Substitutions in a minibinder against a YbjN domain protein

A phenylalanine on a beta strand lies at the heart of this site on a YbjN domain-containing protein from Alphaproteobacteria. Other hydrophobic side chains lie alongside it, with polar and charged residues around them. The binder is a helical minibinder of 78 residues.

Target sequence: MFNKVLLGAAIGIFTICSAQAQSIDAVTGDQLETVLSAAGLSPTMLEDSATGAPVASGQAGEFGFFVRAMSCSGSPAACENLMFFANFELGRAATTNDLRVVNQFNDSQVFGRAYVLEQQNQVGVDYVIELGGGVSQEHLAQNISRWADVISAFVAKFQEGYSAS

Starting binder: GEYNLNSKEIDETYKELKAMADEVDENVKDPEEKKEYLEEILEEVGSVLDYAINERRANFKQKEKYVKLVFRLKELIA

Co-folded model of the target and the binder:
């Protein structure tokens, strides 16, 4: 009579998760909402009524902005380019000095493009994120966060240009 | 045709479209007729908002009024 006690060796299976670089070459409206929300930009989602292209509005601190999705294809529409922009009232007619201050921003800042809308008596700043060719999720998140810095830098530079003059 | 609206005209158009929506909501009794009128208004509101976004026109607050009107019209139509 031999009682064989089989000690079952617990084989630890190490699941090696292959870290595959996740490449984002376009976003749908739902994906745009997700990345804007994760960046703390409080998106409200819409669509272009003619094309169905995603549109968002958002808040970067106290500054409201819009996002226009472009180069879209498929269903749901997935878009390769995102244009962020914010326009601000001058509360007066645009002047040559407004053009000079905008040029100073464009010359002194690496990110963002500032402009004067003379017929609107407005100034603004925009920023484009291109996804075509593929980017990482971290790269996209960093670029979306940079938009909040672009708006803040523009407002600060524009106010400084008038306070100093 | 393409829109060509300045900031003042964008605000004036908002006031007109909102007034039309209010008139239809309050005074059109037939549900099918009401829905048809509201859908036409929604199409025009959407078209002006698209213009403002695609051409980088109007400030945030001006466009926000159009956005709210879009959602209100969608709710009334539903």
């Amino acid at each position: 009579m031999f009682n064989k006690v089989l000690l079952g060796a617990a084989i630890g299976i190490f699941t090696i998760c292959s870290a595959q670089a996740q490449s984002i070459d376009a976003v749908t409206g739902d994906q745009l909402e997700t990345v804007l929300s994760a960046a703390g930009l409080s998106p409200t989602m819409l669509e272009d009524s003619a094309t169905g292209a995603p549109v968002a509005s958002g808040q970067a601190g106290e500054f409201g902005f819009f996002v226009r999705a472009m180069s879209c294809s498929g269903s749901p529409a997935a878009c390769e380019n995102l244009m962020f922009f914010a326009n601000f009232e001058l509360g007066r007619a645009a002047t040559t000095n407004d053009l000079r201050v905008v040029n100073q921003f464009n010359d002194s800042q690496v990110f963002g493009r500032a402009y004067v809308l003379e017929q609107q008596n407005q100034v603004g700043v925009d920023y484009v994120i291109e996804l075509g060719g593929g980017v990482s999720q971290e790269h996209l998140a960093q670029n979306i966060s940079r938009w909040a810095d672009v708006i803040s830098a523009f407002v600060a530079k524009f106010q400084e240009g008038y306070s100093a003059s | 045709g393409e829109y060509n609206l300045n900031s003042k005209e964008i605000d004036e158009t908002y006031k007109e479209l909102k007034a039309m929506a209010d008139e239809v909501d309050e005074n059109v009794k037939d549900p099918e007729e009401k829905k048809e009128y509201l859908e036409e208004i929604l199409e025009e509101v959407g078209s002006v908002l698209d213009y403002a976004i695609n051409e980088r026109r109007a400030n945030f607050k001006q466009k926000e009024k159009y956005v709210k009107l879009v959602f209100r019209l969608k709710e009334l139509i539903a």

All structures and effects here are computed predictions, not measurements, and real binding may differ.

That phenylalanine is target Phe66, and the starting binder covers it with Ile53 from helix 2 and Phe60, Lys63 and Val67 from helix 3. The loop between these helices makes backbone hydrogen bonds to target Asn87, and its Arg56 forms a salt bridge with target Asp126. Each trial is made from the running best, initially this design, and compared with it.

Trial 1 is F60Y. Binder Phe60 rests against the target strand at Gly64, Phe65 and Phe66. Predicted affinity decreases sharply, and the variant has no reliable placement on the target. Tyrosine adds only a hydroxyl, so the ring tip may have too little room, or no partner for a polar group.

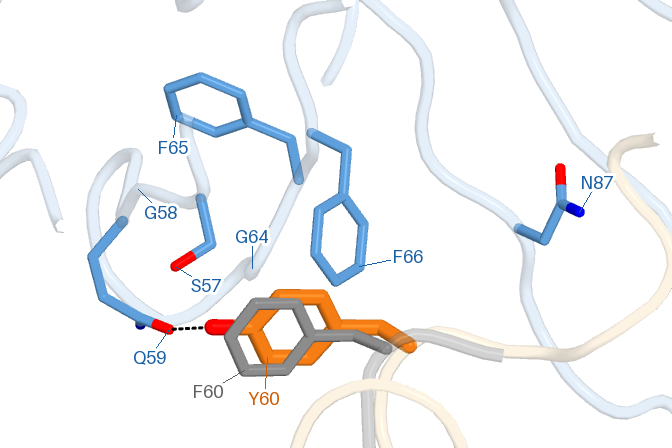
F60Y near target Gly64, Phe65 and Phe66, with the old side chain gray, the new one orange and target residues blue. In every panel, a dashed line is a polar contact in that particular model; the description keeps to bonds found in a majority of the models.

Trial 2, I53V/F60Y, pairs that tyrosine with a shortening of binder Ile53, which touches target Val55, Phe66, Arg68 and Phe85. This is a far poorer predicted binder, again with an uncertain pose. Valine does not rescue the tyrosine, and its own effect cannot be separated out.

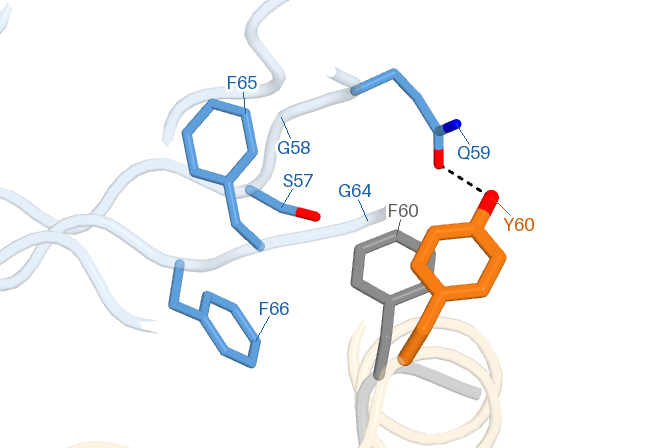
The F60Y part of I53V/F60Y, beside target Gln59, Gly64, Phe65 and Phe66.

Trial 3 is K63I, in helix 3, where the lysine lies against target Phe66 and Phe85. Predicted affinity increases, and K63I is carried forward in the running best. Isoleucine touches the same rings, and probably suits them because it offers hydrocarbon without bringing a charge to a greasy surface. Elsewhere, binder Asn6 meets target Gln119 and the Gly46 backbone bonds to target Ser49. Binder Ser7 loses its backbone bond to target Gln120, and Ile53 comes away from target Phe66 and Arg68.

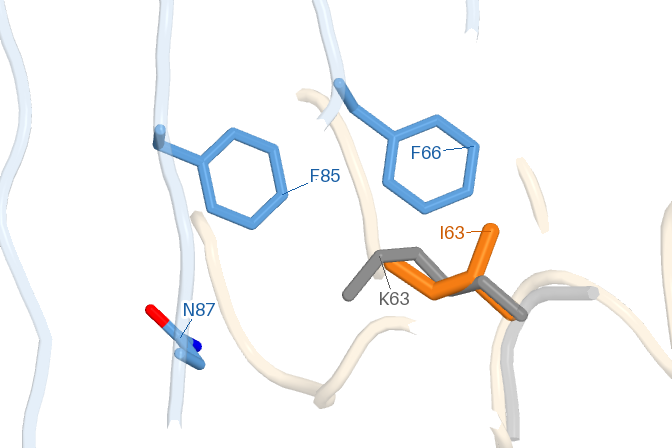
K63I with target Phe66, Phe85 and Asn87.

Trial 4, Q62L, changes the neighboring binder residue, a glutamine hydrogen bonded to target Gln122. The substitution is predicted to be very harmful, and no trustworthy complex emerges. Leucine cannot make that bond, which suggests that this side of helix 3 needs a polar group even though the next position takes a hydrophobic one.

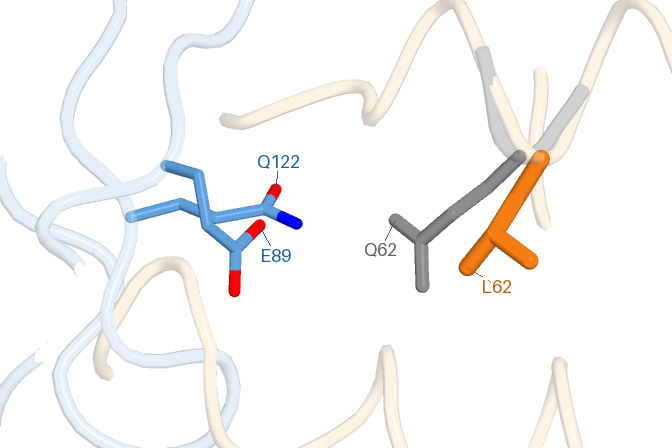
Q62L overlaid on the earlier design's pose, with target Glu89 and Gln122.

In trial 5, F60Q puts an amide in place of the ring lying on target Gly64, Phe65 and Phe66. Predicted affinity is lower. Gln60 hydrogen bonds to target Gln59 and the Gly64 backbone and still touches Phe66, but no longer Phe65. The new bonds probably do not repay the loss of the ring and the cost of taking an amide out of water.

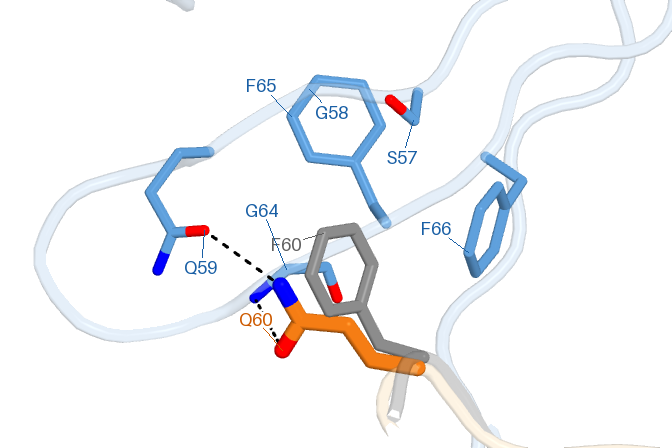
F60Q among target Gln59, Gly64, Phe65 and Phe66.

Trial 6 is D50L/I53W, both in helix 2. Binder Asp50 hydrogen bonds to the side chain and backbone of target Ser49 while sitting near the like charge of Asp48, and binder Ile53 now rests on target Val55. The pair is predicted to destabilize the complex severely, leaving its geometry undetermined. Leucine removes the charge repulsion but also the side chain's hydrogen bonding, and tryptophan may be too bulky. Either could be responsible.

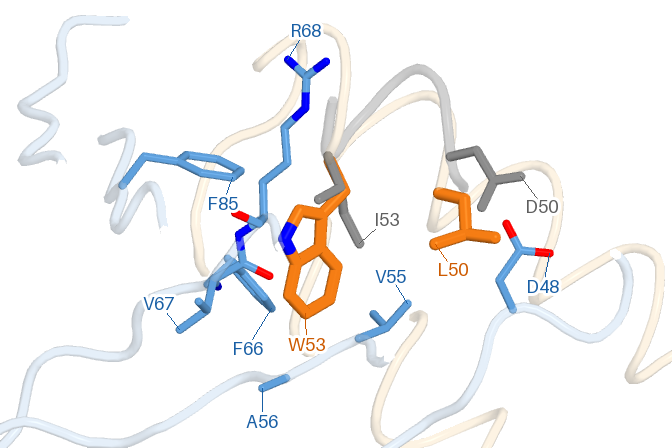
D50L/I53W with target Asp48, Val55, Phe66, Arg68 and Phe85.

Trial 7, N6H/F71Y, alters binder Asn6, in the N-terminal loop against target Gln119, and Phe71, in helix 3 against target Thr44. Predicted affinity is much lower. His6 keeps the Gln119 contact, Tyr71 only grazes target Met45 and Leu46, and binder Arg57 stops packing against target Gln120. Looser packing is a plausible cause, but neither substitution is tested alone.

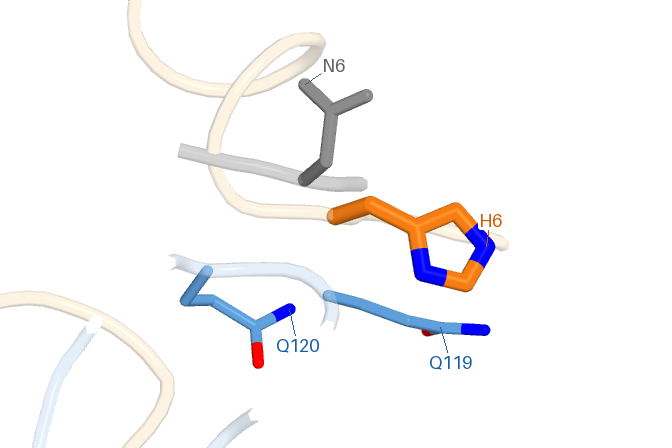
The N6H part of N6H/F71Y, with target Gln119 and Gln120.

Trial 8 is L5Q, at a binder loop residue whose backbone bonds to target Gln120. The result is a much poorer predicted binder. The backbone bond survives, although binder Arg57 again loses its packing on Gln120. Leucine may help organize this corner of the binder, but the contacts do not explain so large an effect.

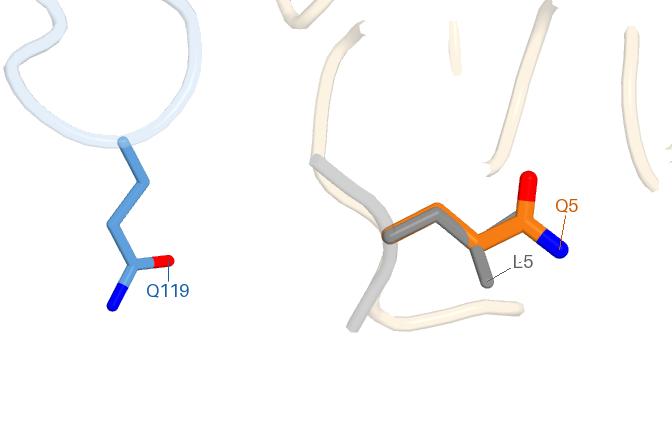
L5Q near target Gln119.

Trial 9 is N54Y/R57T. Binder Asn54, in helix 2, hydrogen bonds to target Asp48 and Arg68, while Arg57 in the following loop lies against target Gln120 and bonds to it through the backbone. Predicted affinity decreases greatly, and the binder cannot be placed with confidence. Tyrosine probably cannot reproduce the compact amide's bonds, and threonine has little of arginine's reach, though their separate costs are unknown.

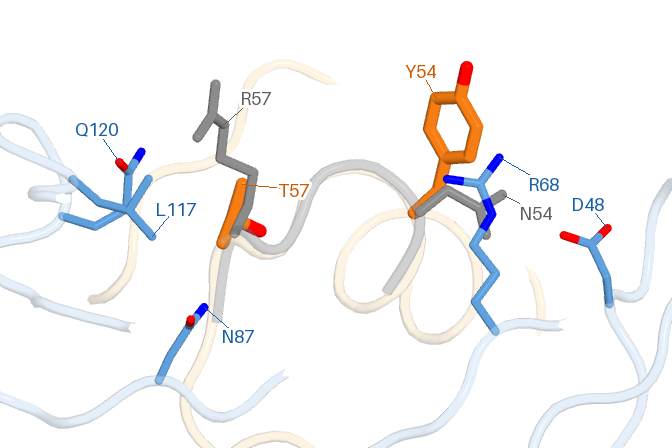
N54Y/R57T with target Asp48, Arg68, Asn87, Leu117 and Gln120.

Trial 10, N6T, replaces the binder asparagine that touches target Gln119. It is predicted to be harmless but brings no clear gain, so the running best keeps Asn6. Threonine makes the same contact, suggesting that either small polar side chain can serve.

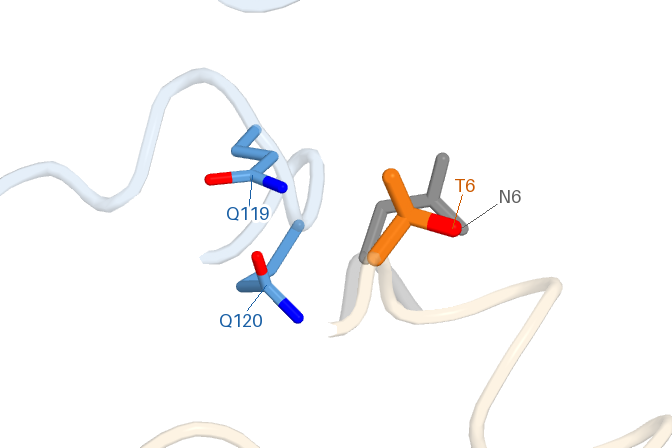
N6T beside target Gln119 and Gln120.

Trial 11 is R57H, a single substitution of the loop arginine that leans on target Gln120. Predicted affinity is far lower. His57 makes only glancing contact with target Asn87, Leu117, Gln120 and Gln122, and the backbone bond to Gln120 is gone. A short, rigid ring seems unable to lie along that glutamine as the long arginine does.

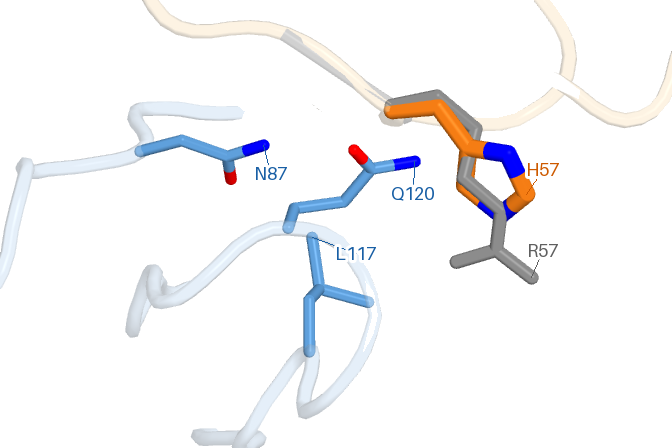
R57H with target Asn87, Leu117 and Gln120.

Trial 12 is A52Q/A58G. Binder Ala52, in helix 2, just brushes target Phe85, and Ala58, in the loop, bonds through its backbone to target Asn87. The pair is predicted to stabilize the complex, and both substitutions join K63I in the running best. The new residues make the same contacts as the old. Around them, binder Ile53 regains target Phe66 and Arg68, Asn59 trades packing on target Asn87 for a backbone bond to Gln122, and Gly46 loses its bond to target Ser49. Glycine may let the loop settle into a better fitting shape.

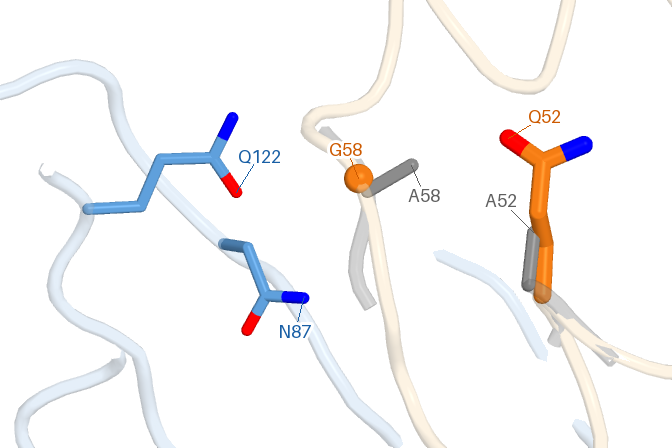
A52Q/A58G with target Asn87 and Gln122.

Trial 13, G58A, restores the methyl group at the loop position bonded to target Asn87 while keeping Gln52. Predicted affinity decreases steeply. The backbone bond remains, but packing is lost between binder Asn6 and target Gln119, binder Arg56 and target Asp126, and binder Val67 and target Phe66. This isolates Gly58 as important in the running best, likely because the turn benefits from its small size or wider range of backbone angles. Any contribution from Gln52 remains unproven.

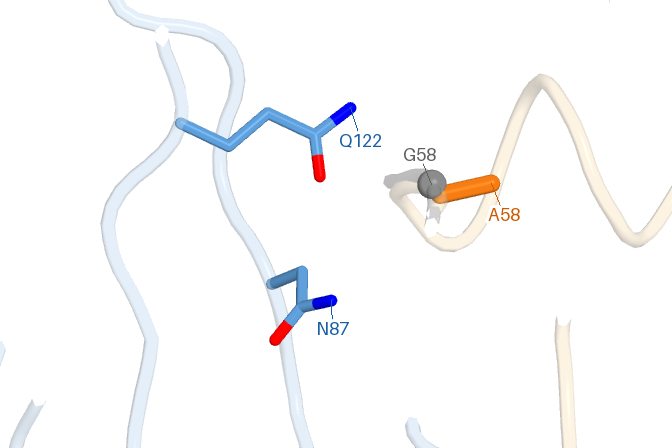
G58A next to target Asn87 and Gln122.

Trial 14 is L5I/R56E. Binder Leu5 has its backbone bond to target Gln120. Binder Arg56 stretches over target Met83 and Phe85 and pairs with Asp126, close to the like charge of target Arg113. The combination is predicted to be highly harmful and yields no dependable pose. Glutamate might suit Arg113, but it would face Asp126 with the same charge and cover less hydrophobic surface. That makes it the likelier cause, although L5I could contribute.

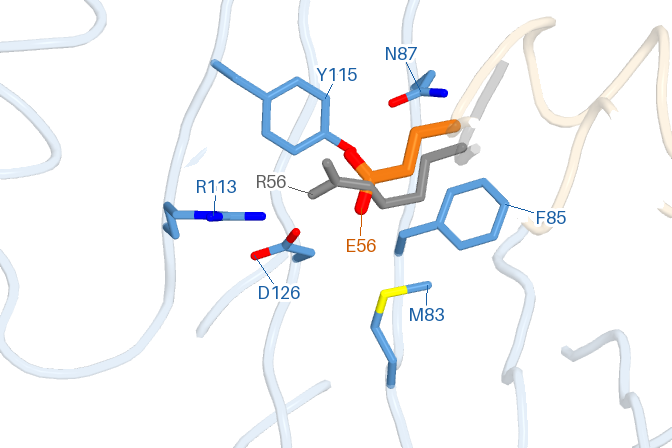
The R56E part of L5I/R56E overlaid on the earlier design's pose, with target Met83, Phe85, Arg113 and Asp126.

Trial 15, S7Y, enlarges a serine in binder helix 1 that touches target Gln120. Predicted affinity is lower. Tyr7 touches the same glutamine and gains no other partner, so the contacts give no clear reason for the decline.

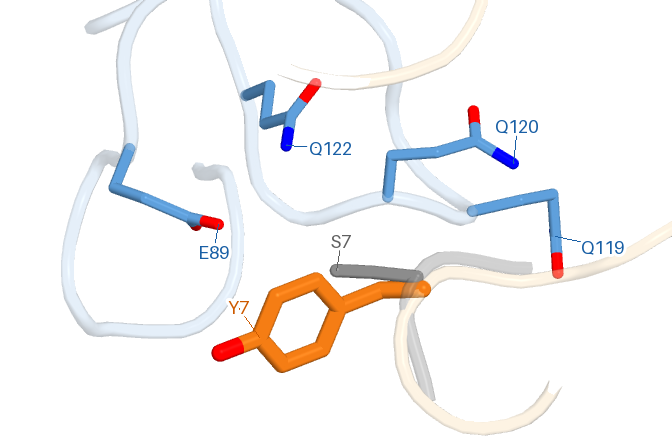
S7Y with target Glu89, Gln119, Gln120 and Gln122.

Trial 16 is R57Y, at the loop arginine resting on target Gln120. This is a poorer predicted binder. Tyrosine keeps that contact, but binder Leu5 loses its backbone bond to Gln120 and Asn6 leaves target Gln119. Together with the histidine result, this suggests that a flexible chain fits here better than a ring, which may disturb the binder's N-terminal loop.

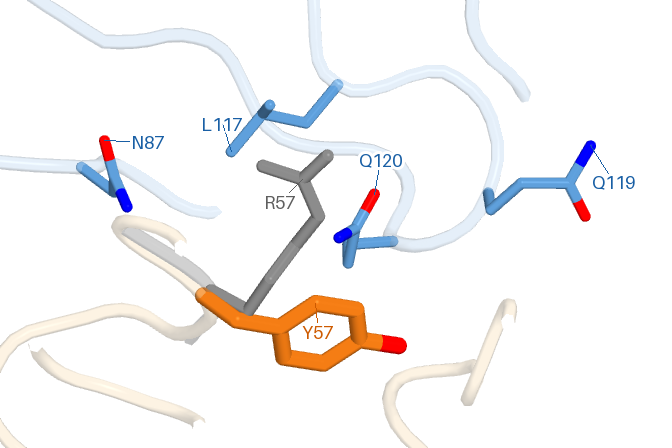
R57Y among target Asn87, Leu117, Gln119 and Gln120.

Trial 17 is N59Y/F60I. Binder Asn59 hydrogen bonds to target Glu89 and, through its backbone, to Gln122, while Phe60 covers target Gly64 to Phe66. Predicted affinity decreases. Tyr59 lies against target Phe88, Glu89 and Gln122, keeping the backbone bond but not the bond to Glu89, and Ile60 adds target Ala86 to the old contacts. Binder Gly58 gains a backbone bond to target Gln122 as Gln62 loses its bond there, binder Glu64 reaches target Phe66, and binder Asn6 leaves Gln119. The wider contact may not make up for the lost polar bonds or the missing ring at position 60, but the two substitutions cannot be judged apart.

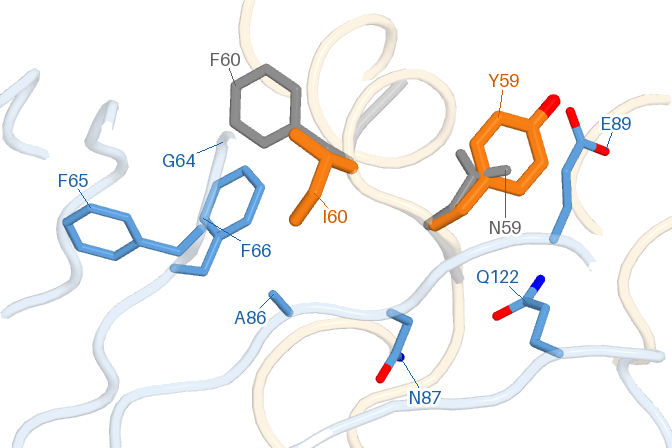
N59Y/F60I with target Gly64, Phe65, Phe66, Ala86, Glu89 and Gln122.

The best design overall is that of trial 12, which carries A52Q/A58G/K63I. Its predicted affinity is far higher than the starting design's, and its interface is modelled with confidence.

Final binder: GEYNLNSKEIDETYKELKAMADEVDENVKDPEEKKEYLEEILEEVGSVLDYQINERRGNFKQIEKYVKLVFRLKELIA

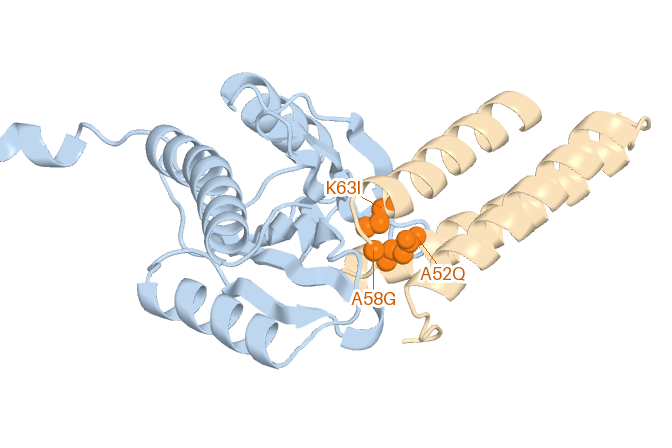
The whole final complex, with the target pale blue, the binder pale orange and the side chains changed by A52Q/A58G/K63I as orange spheres.

The predictions favor a binder that covers target Phe66 and Phe85 with nonpolar side chains: phenylalanine at 60 and isoleucine at 63, supported by Ile53 and Val67. In the binder loop they favor glycine at 58, arginine at 57 against target Gln120 and, on the evidence of a paired substitution, arginine at 56 facing target Asp126. At the edges they favor keeping Leu5, a small residue at 7 and the hydrogen bond from Gln62 to target Gln122, while position 6 accepts asparagine or threonine. Binder Asp50, Asn54 and Asn59 also supply hydrogen bonds that look worth keeping, though each is changed only in combination. The predictions argue against a polar group at 60, leucine at 62, rings at 57 and even a methyl group at 58.